The target, a UspA domain-containing protein from Ridgeia piscesae, had this sequence: MTELHTSVVLLSVDSSQQSHYAVDYYLHNLHRPGNTIVISHCVELPENVHRRDALMSPAILLEAWREEENESKVLESKIVSLLLENGIPLSDISTRIERGLKPGRVIVDVIDDVRAELVIMGSRGLGTLRRTILGSVSDYVLHHSNVPVLVVHRPTK

The starting design, a 78-residue minibinder, had this one: DDDDDDDDEPRRRIRSLEIAVEIFRAAVDNASDGSSTVWARYFREGGLLLIIKVPGAFGDDVYIYVRFKPPDKDKKKK

In silico complex, binder last:
């Protein structure tokens, strides 16, 4: 009898191609039947609320927030559909959409809250703009997580 | 029941190592053509970082970063 058991896996996603590639890598190389998957998405708020948003009426600002929530739900639905197409039952999938000024910190807090044992992330698509290929969020999570973090980066041409 | 951090620390460390080994084995298996490269970086206070370059599904190189670190000795706050 093996000592291995199913794991709780946090998929930290956004709408970037890097994020979707990371999910695909997990599904085809690491996933085991019975793993519990938590789809995590953190909506980053700008440090000083977007200047145009700061000048808008409360009603217009609320509509902007609702549109952002819609986009997050579309992302969630897209990722859930991908998991279902790959044979993962809905009962093994849950979602966490969070808002925060510091997405890396939020992700680390979600890791602890759901007791994830593995974190899957894509690097940001802006890796070519920095000396490292890791974005600031994935770098933060790599340094602060108490569980293994797999960051998948596919170089763009 | 919330004192399991101290009781569970060796089990969490072992589980993290098992997961890291599975990731490493998967990366090696995907590189059956021998094109994978592995780098390791040790951080005095942060543990080990593995950087794995493997062939991607679309003929490109994919970089996988796997970090595991020992638990913080003073991370717990009550």
């Amino acid at each position: 009898m093996t000592e291995l058991h199913t794991s709780v896996v946090l998929l930290s996603v956004d709408s970037s191609q890097q994020s979707h590639y990371a999910v695909d890598y997990y599904l085809h190389n690491l996933h085991r039947p019975g793993n519990t998957i938590v789809i995590s998405h953190c909506v980053e708020l700008p440090e000083n609320v977007h200047r145009r948003d700061a000048l808008m009426s409360p009603a217009i600002l609320l509509e902007a927030w609702r549109e952002e929530e819609n986009e997050s739900k579309v992302l969630e639905s897209k990722i859930v559909s991908l998991l279902l197409e790959n044979g993962i039952p809905l009962s093994d999938i849950s979602t966490r959409i969070e808002r925060g000024l510091k997405p890396g910190r939020v992700i680390v807090d979600v890791i602890d809250d759901v007791r994830a044992e593995l974190v899957i992330m894509g690097s940001r698509g802006l890796g070519t703009l920095r000396r490292t290929i890791l974005g600031s969020v994935s770098d933060y999570v790599l340094h602060h997580s108490n569980v293994p973090v797999l960051v998948v980066h596919r170089p763009t041409k | 029941d919330d004192d399991d951090d101290d009781d569970d620390e060796p089990r969490r460390r072992i589980r993290s190592l098992e997961i890291a080994v599975e990731i490493f084995r998967a990366a090696v298996d995907n590189a059956s053509d021998g094109s994978s490269t592995v780098w390791a970086r040790y951080f005095r206070e942060g543990g080990l970082l593995l950087i794995i370059k493997v062939p991607g599904a679309f003929g490109d190189d994919v970089y996988i970063y796997v970090r595991f670190k020992p638990p913080d000795k003073d991370k717990k706050k009550k």

The site centred on the target's strand from Val149 to His153, flanked by helix residues such as Tyr25, Leu30 and Leu142 and loop residues such as Glu117, Asn146 and Pro148. The binder laid its third strand along the target's strand and its first helix alongside. Nothing here was measured: the structures were predicted, and every binding outcome was inferred from them. Each step made one or more swaps in the best design so far, called the reference.

The first step was N30Y/R67Y/K69E. The binder's Asn30 had hydrogen-bonded to the target's Asn29, its Arg67 had lain against target Leu142 and His143 and paired backbones with Val149, and its Lys69 had grazed the loop around target Asn146. The variant was likely a poorer binder than the reference. It had no reliable pose, so the loss could not be traced to one swap.

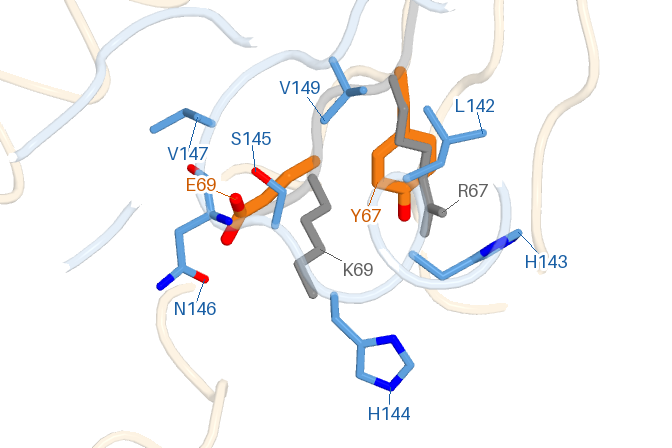
R67Y and K69E near target Leu142, His143, Asn146 and Val149, with old side chains gray, new ones orange and target residues blue. Throughout, dashed lines are the polar contacts of just the one model drawn; the description keeps to bonds found in a majority of the models.

F58Y added a hydroxyl to a binder loop residue that rested on the target's Arg154. Binding was probably indistinguishable from the reference, which stayed. Tyrosine made the same contact, suggesting that the hydroxyl added little, and the backbone bond from binder Arg67 to target Val149 dropped out.

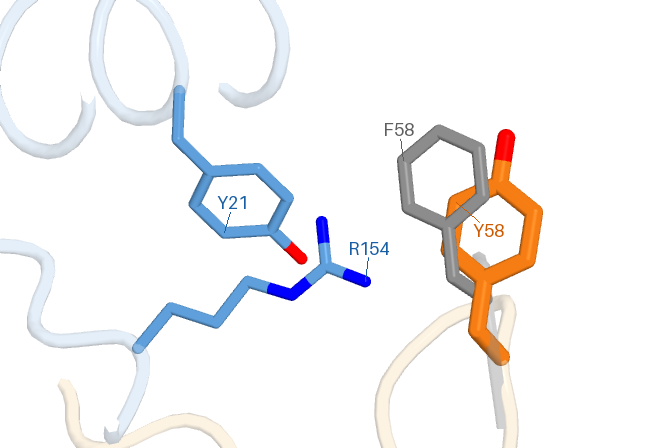
F58Y beside target Tyr21 and Arg154.

D60E/V62T/I64L altered the binder's third strand, where Asp60 formed a salt bridge with target Arg154, Val62 touched target Tyr21, and Ile64 sat on target Tyr25 and Leu150. The set was predicted to favor binding and became the reference. Glu60 kept the salt bridge, Thr62 hydrogen-bonded to target Arg154, and Leu64 extended its packing to target Val152. A polar group by the arginine and fuller coverage of the hydrophobic patch may both have helped.

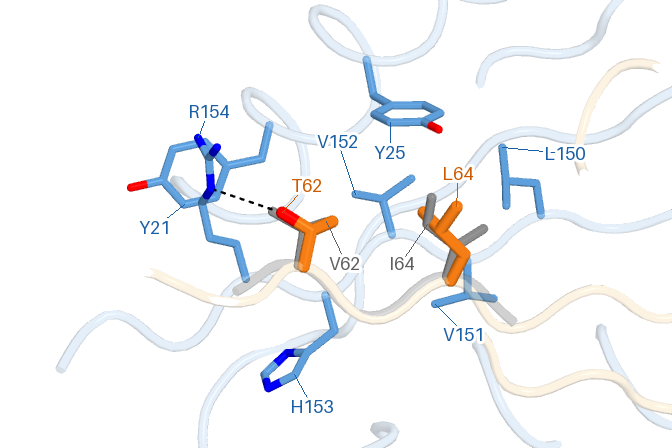
I64L and V62T among target Tyr21, Tyr25, Leu150, Val152 and Arg154.

E22L/A27R changed the binder's helix, where Glu22 now only brushed target Leu30 and Ala27 brushed target Tyr25. With these in place, predicted engagement was far worse than the reference's. No dependable pose emerged. Arginine may have been too large for an alanine's space, but neither swap was tried alone.

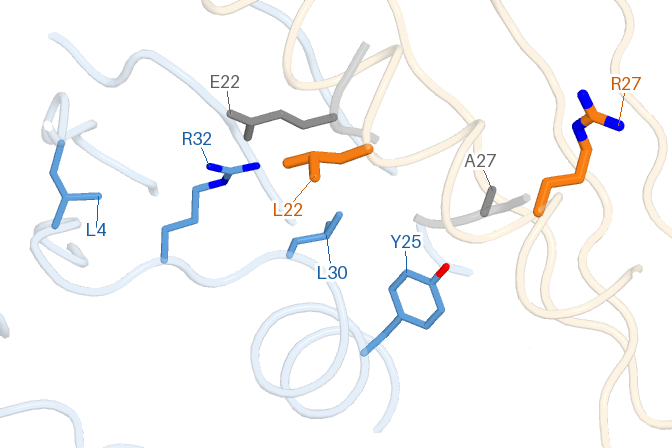
A27R and E22L near target Tyr25, Leu30 and Arg32.

R67H replaced the binder arginine that touched target Leu142 and His143 and paired with Val149. The variant performed better in the prediction and was carried forward. His67 kept the packing on target Leu142 and the bonds to the backbones of Leu142 and Val149, but gave up His143. Since no contact was gained, the cause was uncertain; a compact, largely neutral ring may suit this spot better than a long cation.

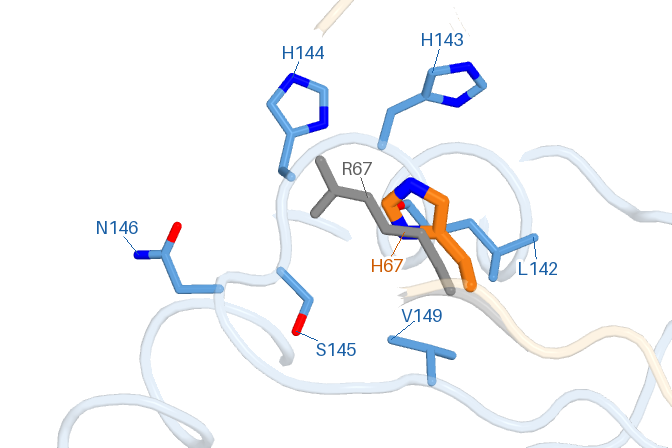
R67H beside target Leu142, His143 and Val149.

Next came R15K/A26G/K69L. The binder's Arg15 had touched target His5, hydrogen-bonded to Ser7 and formed a salt bridge with Glu117. Its Ala26 lay loosely by target Asn29 and Leu30, and its Lys69 by target Asn146. Binding was likely far looser, and the variant could not be placed with confidence. Lysine lacks arginine's broad hydrogen-bonding group and glycine tends to weaken helices, either of which could have mattered.

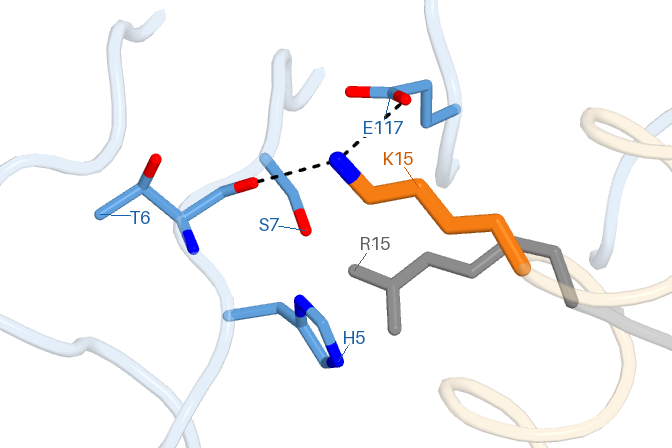
R15K near target His5, Ser7 and Glu117.

In S16N/D61E/Y65L, the binder's Ser16 had rested on target Pro148, its Asp61 had skimmed target His153 to Pro155, and its Tyr65 had touched target Leu134 while pairing with Val151. This was likely a better binder and became the reference. Asn16 added a hydrogen bond to the backbone of target Asn146, a residue that binder Arg12 now also touched. Leu65 kept the pairing and packed on target Ile133 and Leu134, while Glu61 stayed peripheral. The amide's longer reach and leucine's fit among aliphatic neighbours were both plausible contributors.

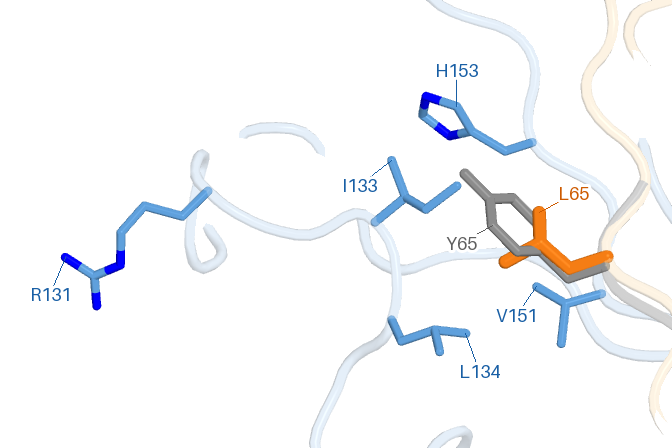
Y65L among target Ile133, Leu134, Val151 and His153.

I23L/A27Q/Y63E followed. The binder's Ile23 had packed on target Leu30, its Ala27 had just reached target Tyr25, and its Tyr63 had paired backbones with target His153 while lying on that residue and Pro155. The variant was probably far looser than the reference, with no trustworthy pose. Trading an aromatic ring for a carboxylate may have cost packing, though the reshaped helix side chains could also have been responsible.

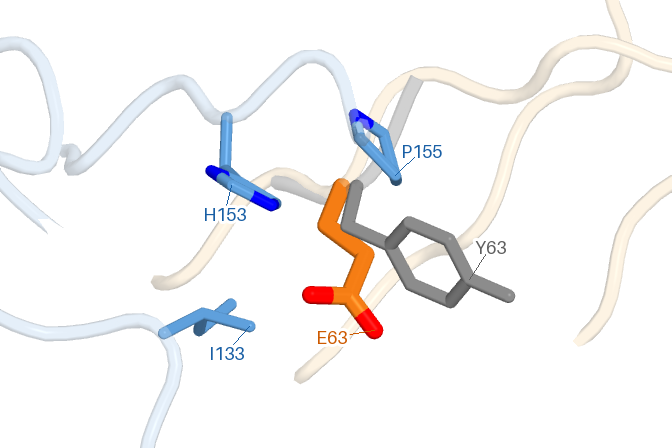
Y63E near target Ile133, His153 and Pro155.

N16T/K69T replaced two binder residues that by now hydrogen-bonded to target Asn146, with Asn16 also resting on target Pro148. The pair appeared strongly unfavorable to predicted binding. No pose was well defined, but threonine is shorter than either residue and may have left that loop out of reach.

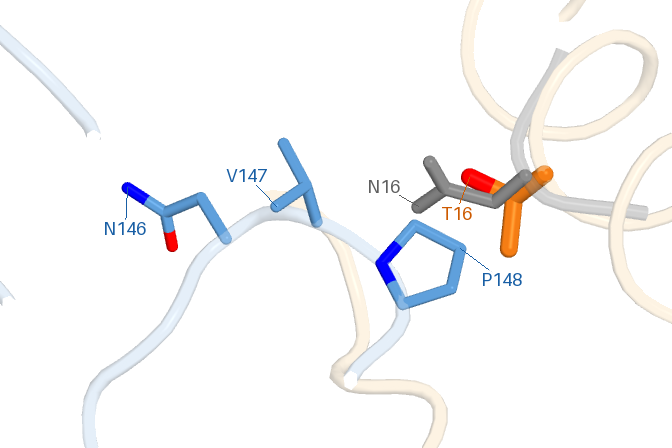
N16T beside target Asn146, Val147 and Pro148.

V66Y enlarged a binder strand residue that made only glancing contact with target Val149 and Leu150. With tyrosine there, the target was predicted to be engaged far worse. The complex had no convincing arrangement, and the ring was perhaps too bulky for the space next to the paired strands.

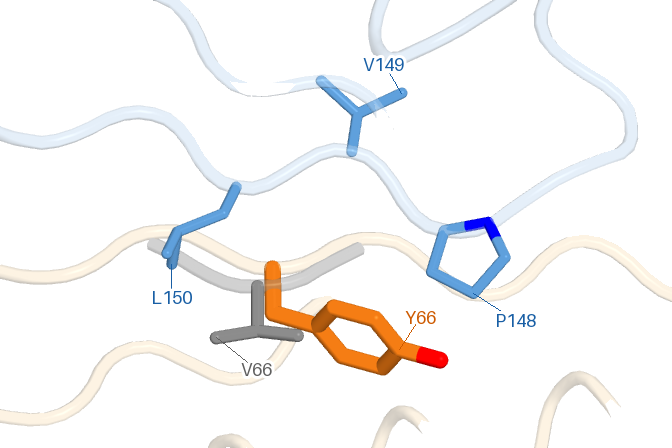
V66Y near target Pro148, Val149 and Leu150.

W39I lay in the binder's first strand, where the tryptophan had no lasting contact with the target. The variant's computed performance fell far below the reference's. Isoleucine made no contact either, and binder Tyr63 even regained a contact with target Ile133, so the interface did not explain the loss. The tryptophan may have supported the binder's own fold.

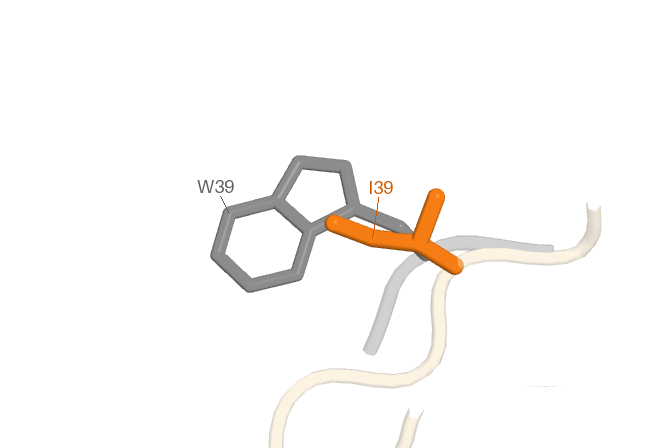
W39I, with no target residue close enough to be drawn.

N30Y/V66D/H67L removed the binder's Asn30, bonded to target Asn29, its Val66, at the edge of target Leu150, and its His67, which met target Leu142 and Val149. Binding was likely much looser, and no credible pose was found. Aspartate is a poor strand former and would put a charge beside a leucine, making it one suspect of the three.

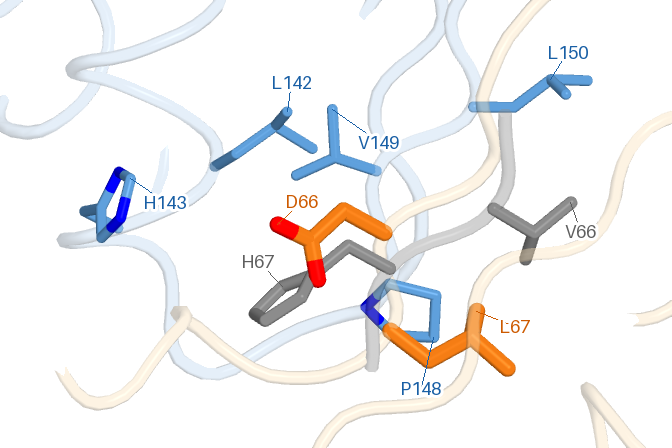
H67L and V66D laid onto the earlier design's pose, near target Leu142, Val149 and Leu150.

R44P/V66L changed the binder's Arg44, a loop residue clear of the target, and its Val66, which skirted target Val149 and Leu150. The result was likely a better binder and took over as the reference. Leu66 packed on target Leu150, suggesting room for a somewhat longer aliphatic chain where tyrosine had fared badly. Pro44 stayed clear of the target but may have stiffened its loop, so the credit could not be divided.

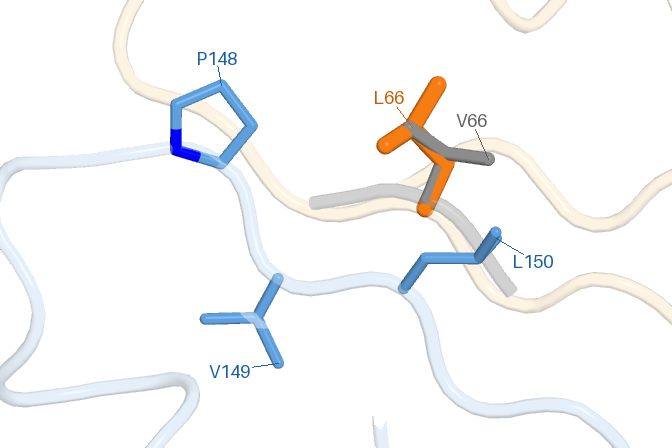
V66L beside target Pro148, Val149 and Leu150.

I51L exchanged isomers in the binder's second strand, at a position without a stable target contact. Binding was probably no different, and the reference was kept. Leu51 just grazed target Ile133, apparently too lightly to matter.

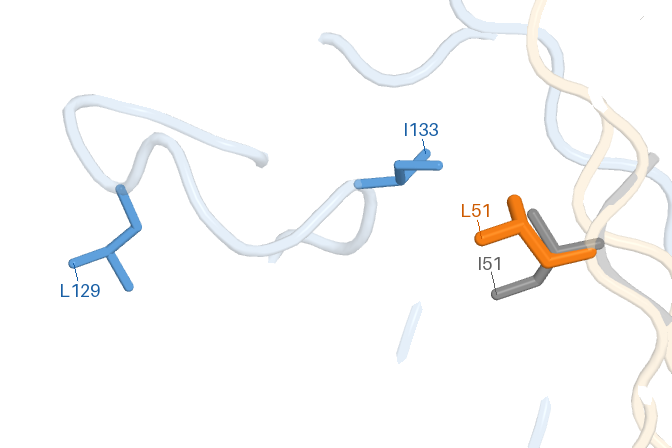
I51L near target Leu129 and Ile133.

In F58L/L65Q/H67L, the binder's Phe58 was by now off the target, its Leu65 met target Leu134 and Val151, and its His67 met target Leu142 and Val149. The combination seemed highly unfavorable to binding in the model. Yet the strand pairing survived, Gln65 added a hydrogen bond to target His153, Leu67 kept histidine's contacts, and Leu58 remained uninvolved. Binder Arg15 lost its packing on target Glu117, as did binder Tyr63 on target Pro155. Placing a polar amide against target Leu134 may have been costly, but the contacts gave no full explanation.

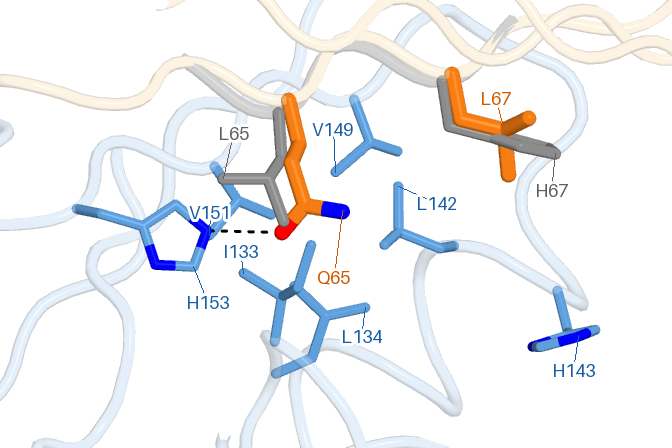
L65Q and H67L among target Leu134, Leu142, Val149, Val151 and His153.

N30K/I51L/K53Y replaced the binder's Asn30, which touched and hydrogen-bonded to target Asn29, and two second-strand residues away from the target. Predicted engagement matched that of the reference, which was retained. Lys30 lost the hydrogen bond but lay against target Tyr25 and Asn29, possibly an even trade. Neither Leu51 nor Tyr53 made a lasting contact.

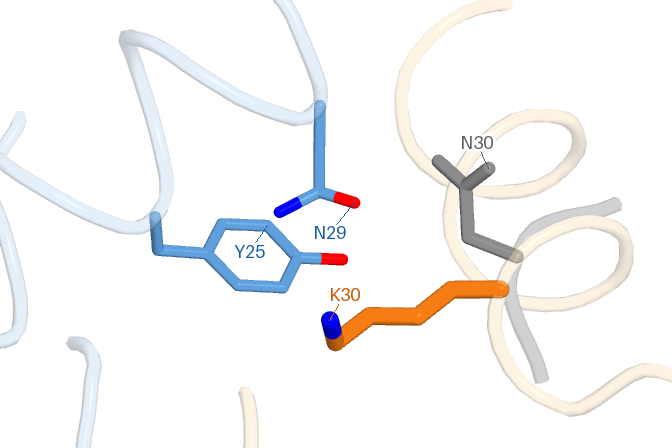
N30K beside target Tyr25 and Asn29.

K53Y was then made alone, replacing the binder lysine that stood clear of the target. The variant was predicted to perform far worse than the reference. Tyr53 also stayed clear, but binder Arg12 and Asn16 lost their hold on target Asn146, while binder Ala26 came against target Asn29. This suggested an indirect shift of the helix, which the accompanying swaps in the previous step may have offset.

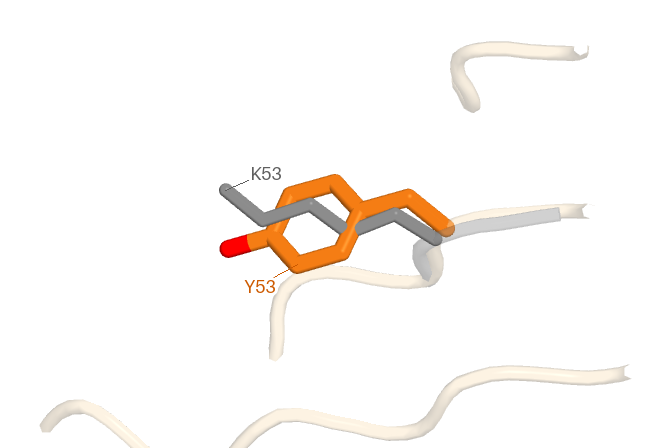
K53Y, with no target residue near enough to be shown.

The best design carried S16N/R44P/D60E/D61E/V62T/I64L/Y65L/V66L/R67H. It had a confidently modelled interface and was predicted to bind far better than the starting design.

Its sequence was: DDDDDDDDEPRRRIRNLEIAVEIFRAAVDNASDGSSTVWARYFPEGGLLLIIKVPGAFGEETYLLLHFKPPDKDKKKK

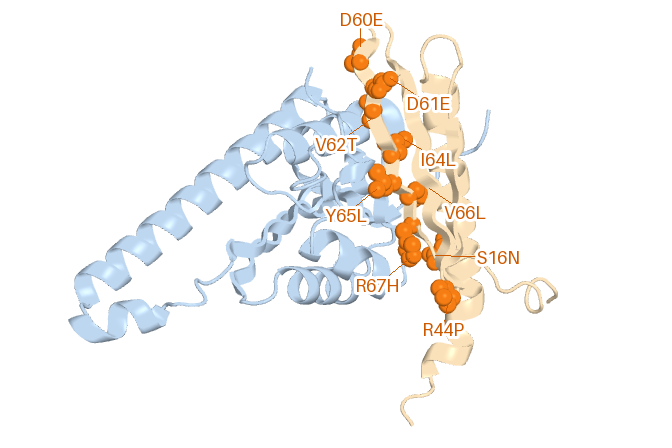
The whole final complex, with the target pale blue, the binder pale orange and side chains that differ from the start as orange spheres.

The predictions favored a binder that extended the target's sheet, pairing binder positions 63, 65 and 67 with target His153, Val151 and Val149. The preferred strand carried an aromatic ring at 63 against target Pro155, leucines at 64 and 66 over target Leu150, another at 65 against target Leu134, and histidine at 67 beside target Leu142. On the binder's helix, Ile19 and Ile23 covered the hydrophobic patch around target Leu118. Polar side chains held the rim, with binder Arg15 reaching target His5, Ser7 and Glu117, and binder Asn16 and Lys69 bonding to target Asn146.

The predictions disfavored tyrosine at binder position 66 and, away from the interface, the lone swaps W39I and K53Y. On weaker evidence from grouped swaps, they also argued against charged or polar replacements at binder positions 63, 65 and 66, larger residues at 27, and shorter ones facing target Asn146.